The binder covers a surface formed mainly by an alanine-rich helix near the target's C-terminus, the loop leading into it, and nearby strands and loops. The target is a thioredoxin family protein from Actinomycetes, possibly a single domain of it.

Target sequence: MQQQTLRDLGVDPGSRVTLLQFSSAFCAPCRATRRVLAGVAAMVDGVEHLEVDAESHLDAVRALDVTGTPTTLIVAGGEVVQRAGGVPTRAQVLAAVAKTLESA

Starting binder, a nanobody: QVQLQESGGGLVQPGGSLRLSCAASGDISSIKIVGWYRQAPGHQRELVAVKLDDGYIIYTESVKGRFTISRDNARKMVYLQMNSLKPEDTAVYYCNADDVPDSWGSDDEDDYWGQGTQVTVSS

Computed backbone of the complex, before any changes:
């Protein structure tokens, strides 16, 4: 179930870690989150950033239990291994990516 | 308040070695992440290596096996040992220390950067 939902959203099975961001329109915190997540993805090999509009993907929002925006799901191995709401810092994202890579 | 100062950059031949040092003005023992980043002209700043306080290390793929990050809290130092240097390693190298906030959405991040040290690997 989750694996198919993640594939349908465009999560790349070749990525070691996907930073899956759910956003909504007119959302300054979502723009701030985009900048941070995209920055980390650009800096770390094997990490991708994928941003999904929550309002046009309500089935995925329900299937993945996304309760607000911005929400970031950390995906590895076709599974959500961590989730957080709110605007992260670069260091918070790096720490989460490191934990995910260590476990793989 | 922490200030970081890099040293050890310079001009080196391909295949050579350099050790970068980063001196902190204050105690860094509680800092969650220390790291080295680099920026070549016309490129975005990229991660080279980061070391978490639990000892876990991430290297960018292009430097694995050649570069080693280390940390000496007693001396307030972060190091980057660079071996087997290549022309593509030419960049300004920046030391970073970051006291990771407890939860996402916090505004109390302490993010410290040095001024940078130039590393040039000539062909």

Numbering runs sequentially along each chain, not by an antibody scheme. All structures and outcomes here are computational predictions about the interface, not measurements. Each mutant of the binder is compared with the current lead, initially the starting sequence.

Is p.Val100Gly, at a CDR3 valine resting on target Ala91 and Gln92, an upgrade? No, it is a predicted downgrade. Glycine makes no stable contact, and binder Leu52 loses target Ala98. Removing the side chain probably leaves this patch uncovered and the loop looser.

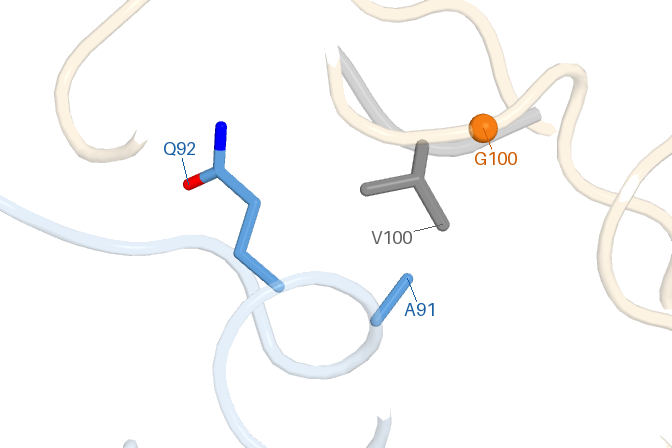
p.Val100Gly beside target Ala91 and Gln92, with the old side chain gray, the new one orange and target residues blue. These views use one predicted model apiece and draw its polar contacts as dashes; the text counts only contacts that most of the models share.

Is p.Val100Asn, at the same valine over target Ala91 and Gln92, affinity-enhancing, affinity-reducing or affinity-neutral? Affinity-reducing, as modelled. Asparagine only grazes Gln92. Together with the glycine result, this suggests that the spot favors a nonpolar side chain.

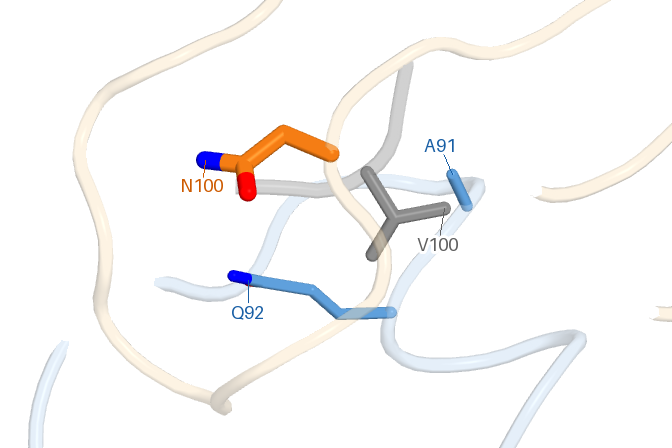
p.Val100Asn beside target Ala91 and Gln92.

Is p.Ile58Trp, where CDR2 leans on target Ala98, predicted to strengthen or weaken binding? It is predicted to weaken it. The tryptophan cannot be placed reliably, so contacts offer no explanation, though its bulk may be hard to accommodate.

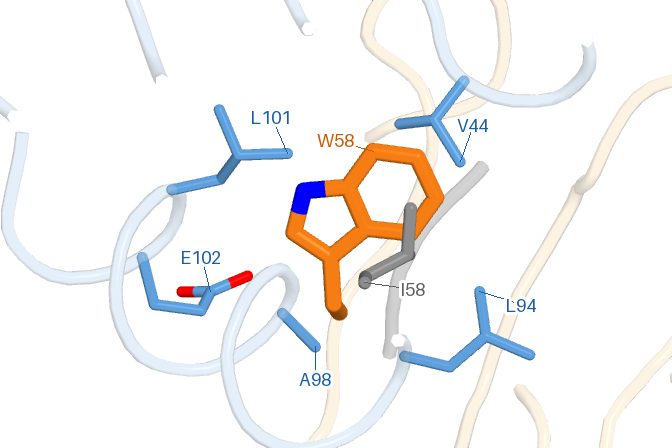
p.Ile58Trp with target Val44, Leu94, Ala98, Leu101 and Glu102.

True or false: p.Ile33Leu, at a CDR1 residue touching target Ala91 and Ala95, changes binding very little? False; predicted binding improves, and this mutant becomes the current lead. Leu33 touches just Ala91, but binder Leu52 and Tyr56 now reach target Lys99. Binder Asp54 forms a salt bridge with that lysine and escapes the like charge of target Glu102. Leucine's different branching may let CDR2 settle more favorably.

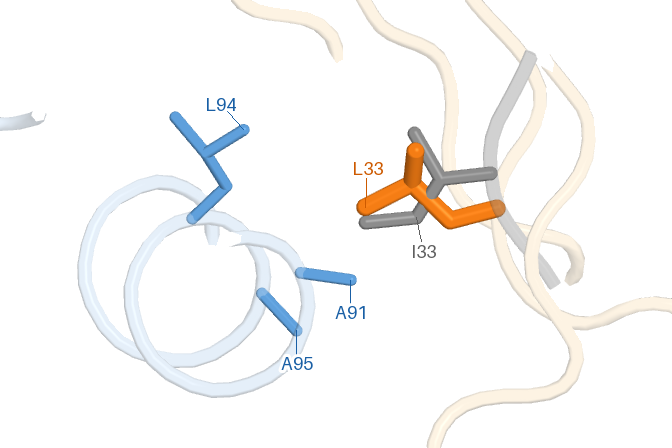
p.Ile33Leu with target Ala91, Leu94 and Ala95.

Is p.Gly105Trp, at a CDR3 glycine hydrogen-bonded backbone to backbone with target Val87, an upgrade? No, it is a large predicted downgrade. Tryptophan lies against target Ala84 and Pro88, but the backbone bond disappears. Binder Leu52 and Asp54 also lose target Lys99, and binder Pro101 loses its packing against target Gln92. The close backbone approach probably leaves no room for a big side chain.

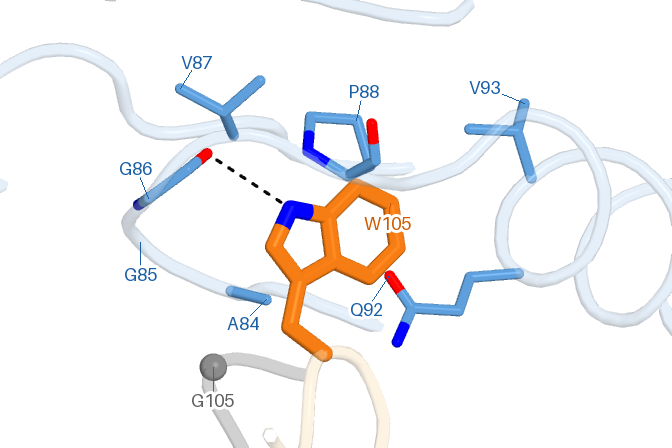
p.Gly105Trp near target Ala84, Val87 and Pro88, with the old binder overlaid on the new pose.

Would p.Asp98Asn, at a CDR3 residue that sits against target Ala91 in the current lead, enhance affinity, reduce it or leave it alone? It is predicted to enhance it, and the substitution is carried forward. Asparagine keeps the Ala91 contact, while binder Pro101 stops packing against target Gln92. These contacts do not explain the gain, though a neutral amide may be cheaper to bury than a charge.

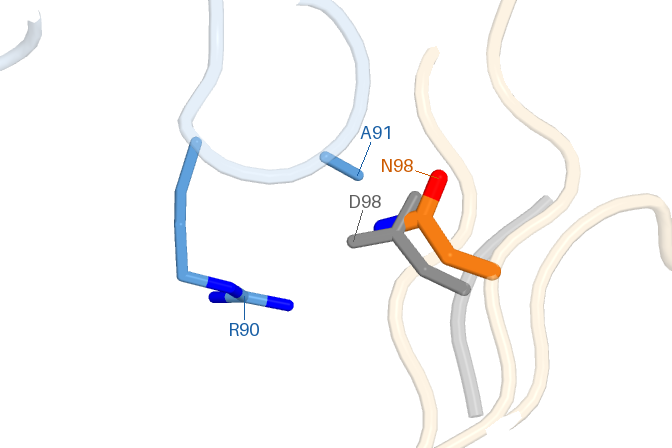
p.Asp98Asn with target Arg90 and Ala91.

In CDR2, Leu52 now touches target Ala95 and Lys99, while Asp54 only brushes Lys99. Should p.Leu52Ile + p.Asp54Ser strengthen or weaken binding? The pair is predicted to strengthen it, giving a new current lead. Ile52 adds target Ala98, and Ser54 hydrogen-bonds to target Glu102. Binder Tyr56 leaves Lys99 and, along with binder Ile58, reaches target Leu101. Fuller nonpolar packing and a neutral hydroxyl beside a glutamate both make sense, but neither substitution can be credited alone.

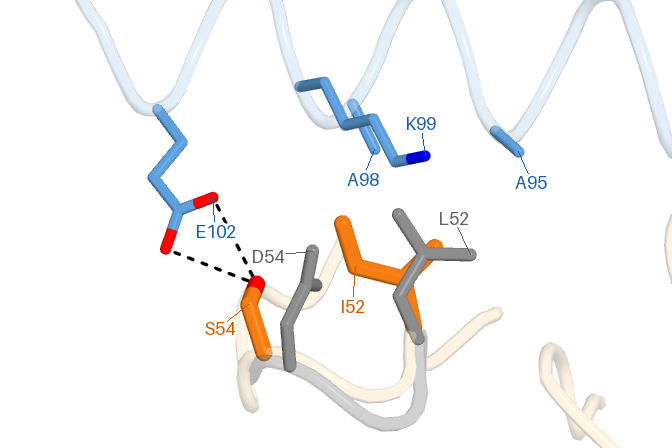
p.Leu52Ile + p.Asp54Ser with target Ala95, Ala98, Lys99 and Glu102.

True or false: p.Ser103Pro, at a CDR3 serine whose backbone hydrogen-bonds to target Gln92, makes little difference to binding? True, by prediction, so the current lead stands. The bond survives, and binder Val100 gains target Ala95. A main-chain contact evidently does not need serine's hydroxyl.

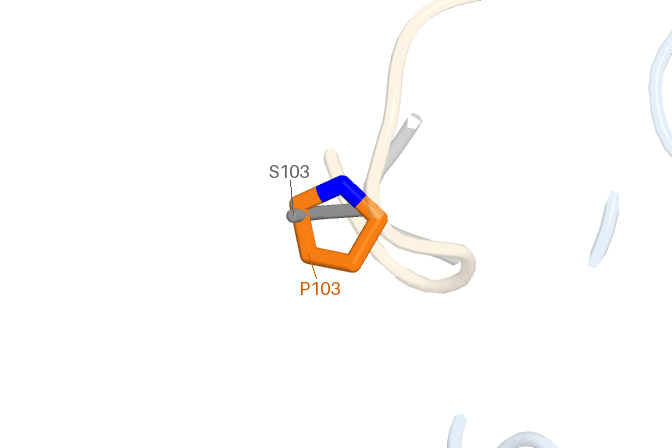
p.Ser103Pro, with no target residue near enough to draw.

In the current lead, Leu33 rests on target Ala95 and Ser54 bonds to target Glu102. Is p.Leu33Ile + p.Ser54Gly an upgrade? No, the model shows a large downgrade. Ile33 sits on target Ala91 and Leu94 instead, Gly54 scarcely reaches Glu102, and binder Ile58 loses target Leu101. Binder Glu61 moves clear of the like-charged target Asp45, but that apparently cannot compensate. Both the shifted packing and the missing hydroxyl may contribute.

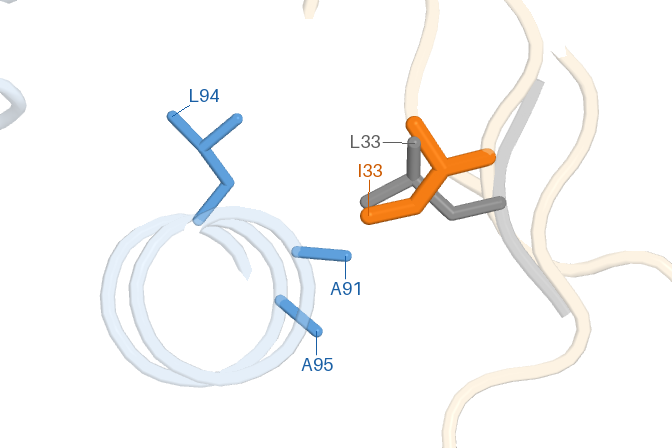
p.Leu33Ile with target Ala91, Leu94 and Ala95.

How would you classify the effect on affinity of p.Val50Phe, at a CDR2 valine that just skims target Leu94? It is computed to be affinity-neutral and is not kept. The ring presses against target Leu94 and Ala98, and binder Leu33 gains target Ala91, but binder Ile58 loses target Leu101. The gains and the loss may cancel.

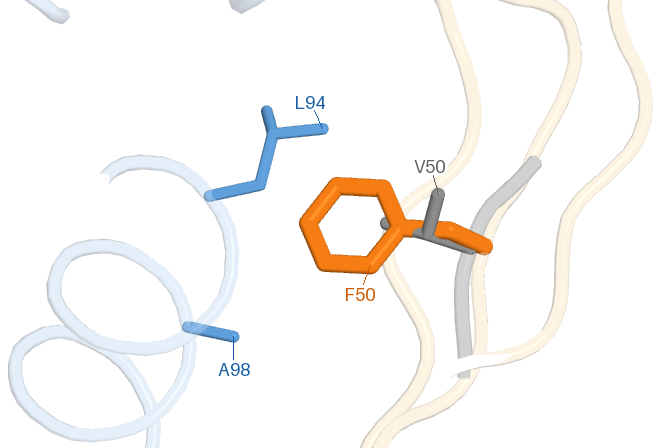
p.Val50Phe with target Leu94 and Ala98.

Does p.Tyr56Leu, at the CDR2 tyrosine spanning target Ala98, Leu101 and Glu102, strengthen or weaken binding? It is predicted to weaken it greatly. Leucine keeps Ala98 and Glu102, but neither it nor binder Ile58 reaches Leu101. Binder Ser54 loses its hydrogen bond, and binder Leu33 slips from target Ala95 to Ala91. The broad ring seems to cover this end of the helix and steady its neighbors.

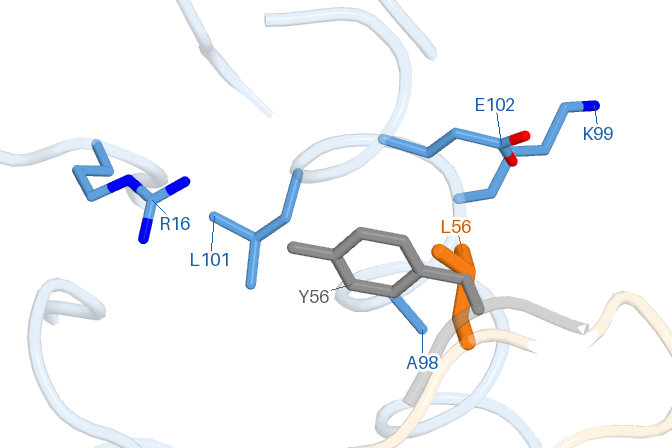
p.Tyr56Leu with target Arg16, Ala98, Lys99, Leu101 and Glu102.

True or false: p.Ser103Lys, again at the serine whose backbone bonds to target Gln92, hardly alters binding? True in the model, and serine stays. As with proline, the bond persists and binder Val100 picks up target Ala95. The side chain probably points away from the target.

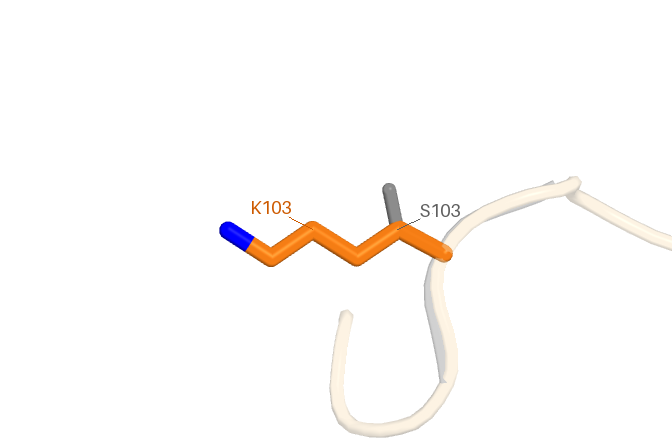
p.Ser103Lys, with no target residue close enough to show.

Binder Ser54 bonds to target Glu102, and binder Ile58 touches target Val44, Ala98 and Leu101. Is p.Ser54Gly + p.Ile58Leu an upgrade? No, it is predicted to be a downgrade. Gly54 has no lasting contact, and Leu58 keeps Val44 and Ala98 but misses Leu101. Binder Tyr56 trades Leu101 for target Lys99, binder Ile52 loses Ala98, and binder Leu33 moves from target Ala95 to Ala91. CDR2 appears to shift, though either substitution could be responsible.

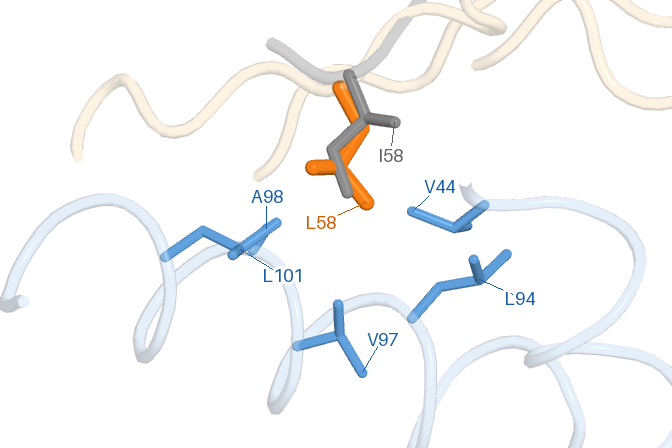
p.Ile58Leu with target Val44, Leu94, Val97, Ala98 and Leu101.

Is p.Glu109Asp, at a CDR3 glutamate that touches and hydrogen-bonds to target Thr89, affinity-enhancing, affinity-reducing or affinity-neutral? Affinity-neutral, by prediction, so glutamate remains. Aspartate preserves these interactions, suggesting that either acid can reach the threonine.

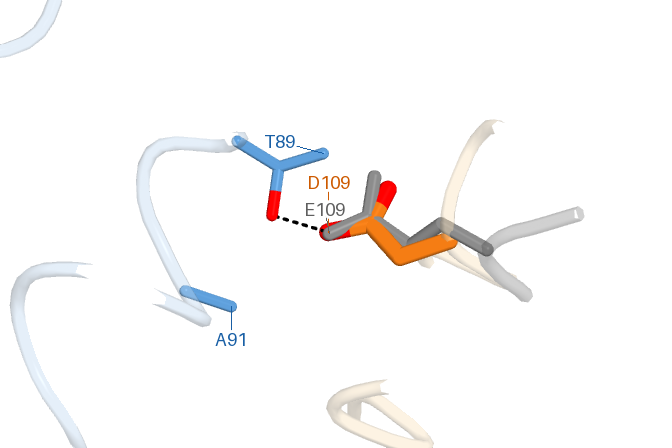
p.Glu109Asp with target Thr89 and Ala91.

Binder Ile52 covers target Ala95, Ala98 and Lys99, while the backbone of CDR3 Pro101 bonds to target Gln92. Is p.Ile52Thr + p.Pro101Asn expected to strengthen or weaken binding? It is expected to weaken it. Asn101 keeps the backbone bond, but Thr52 retains only Ala95. Binder Ser54 loses its bond to target Glu102, binder Tyr56 swaps target Leu101 for Lys99, and binder Leu33 swaps Ala95 for target Ala91. The smaller, more polar threonine is a plausible cause, although losing proline's rigidity may also matter.

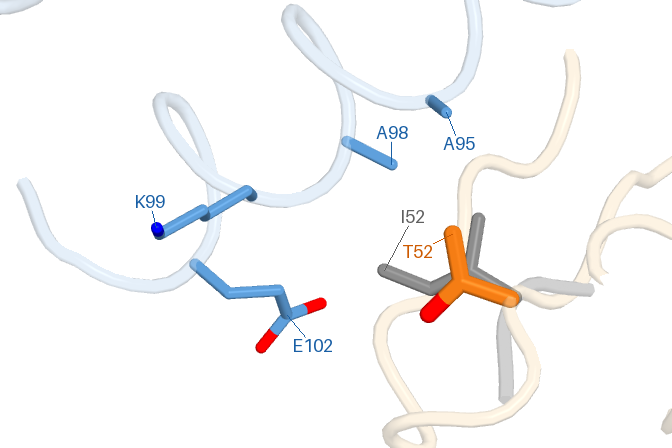
p.Ile52Thr with target Ala95, Ala98, Lys99 and Glu102.

True or false: p.Leu33Phe, at the CDR1 leucine against target Ala95, leaves binding much the same? False; predicted binding deteriorates. Phenylalanine lies on target Ala91 and Leu94 and leaves Ala95. Since isoleucine also trails leucine here, shape seems to matter more than nonpolar bulk.

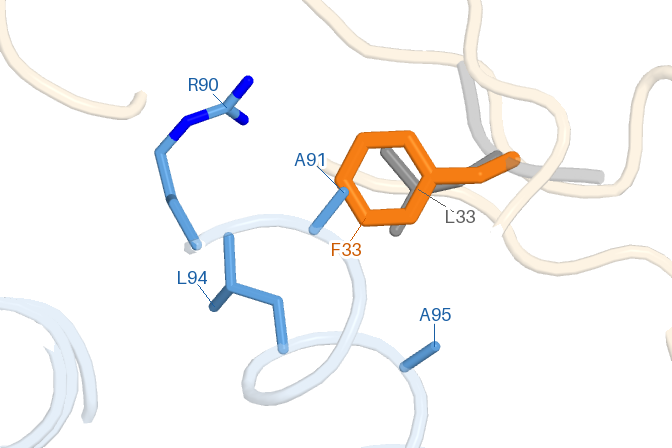
p.Leu33Phe with target Arg90, Ala91, Leu94 and Ala95.

The best design overall carries p.Ile33Leu + p.Leu52Ile + p.Asp54Ser + p.Asp98Asn. It is predicted to bind far better than the starting nanobody, and its interface is modelled with confidence.

Final sequence: QVQLQESGGGLVQPGGSLRLSCAASGDISSIKLVGWYRQAPGHQRELVAVKIDSGYIIYTESVKGRFTISRDNARKMVYLQMNSLKPEDTAVYYCNANDVPDSWGSDDEDDYWGQGTQVTVSS

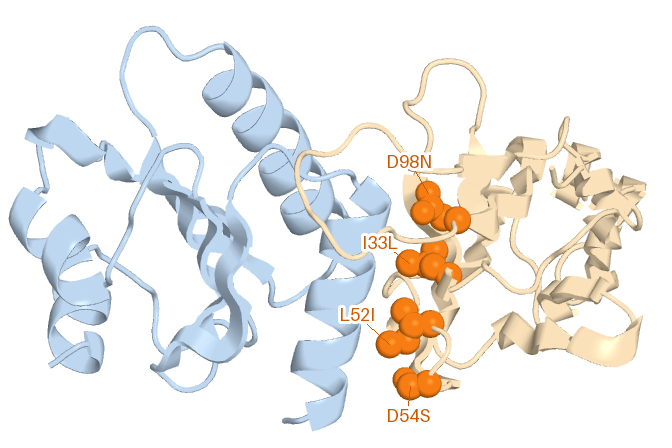
The final complex, with the target pale blue, the binder pale orange and side chains that differ from the start as orange spheres.

Along the target's helix, the predictions favor well-fitted nonpolar side chains on the binder: Val100 over Ala91 and Gln92, Leu33 over Ala95, Ile52 across Ala95, Ala98 and Lys99, and Tyr56 and Ile58 reaching Leu101. They also favor neutral polar residues at binder positions 54, facing target Glu102, and 98, facing target Ala91. The evidence for Ile52 and Ser54 comes only from paired substitutions.

At the target's loop, they favor binder Gly105, whose backbone bonds to target Val87. Binder Trp104, nestled among target Thr72, Ala84, Pro88, Gln92 and Val93, also carries the modelled interface, as do binder Tyr37 and Asp111 at target Arg90, though none of these is varied. Binder position 103 tolerates very different side chains, 109 takes either acid, and 50 accepts valine or phenylalanine.

The predictions argue against bulky aromatics at binder positions 33, 58 and 105, glycine or asparagine at 100, and replacing the ring at 56 with leucine.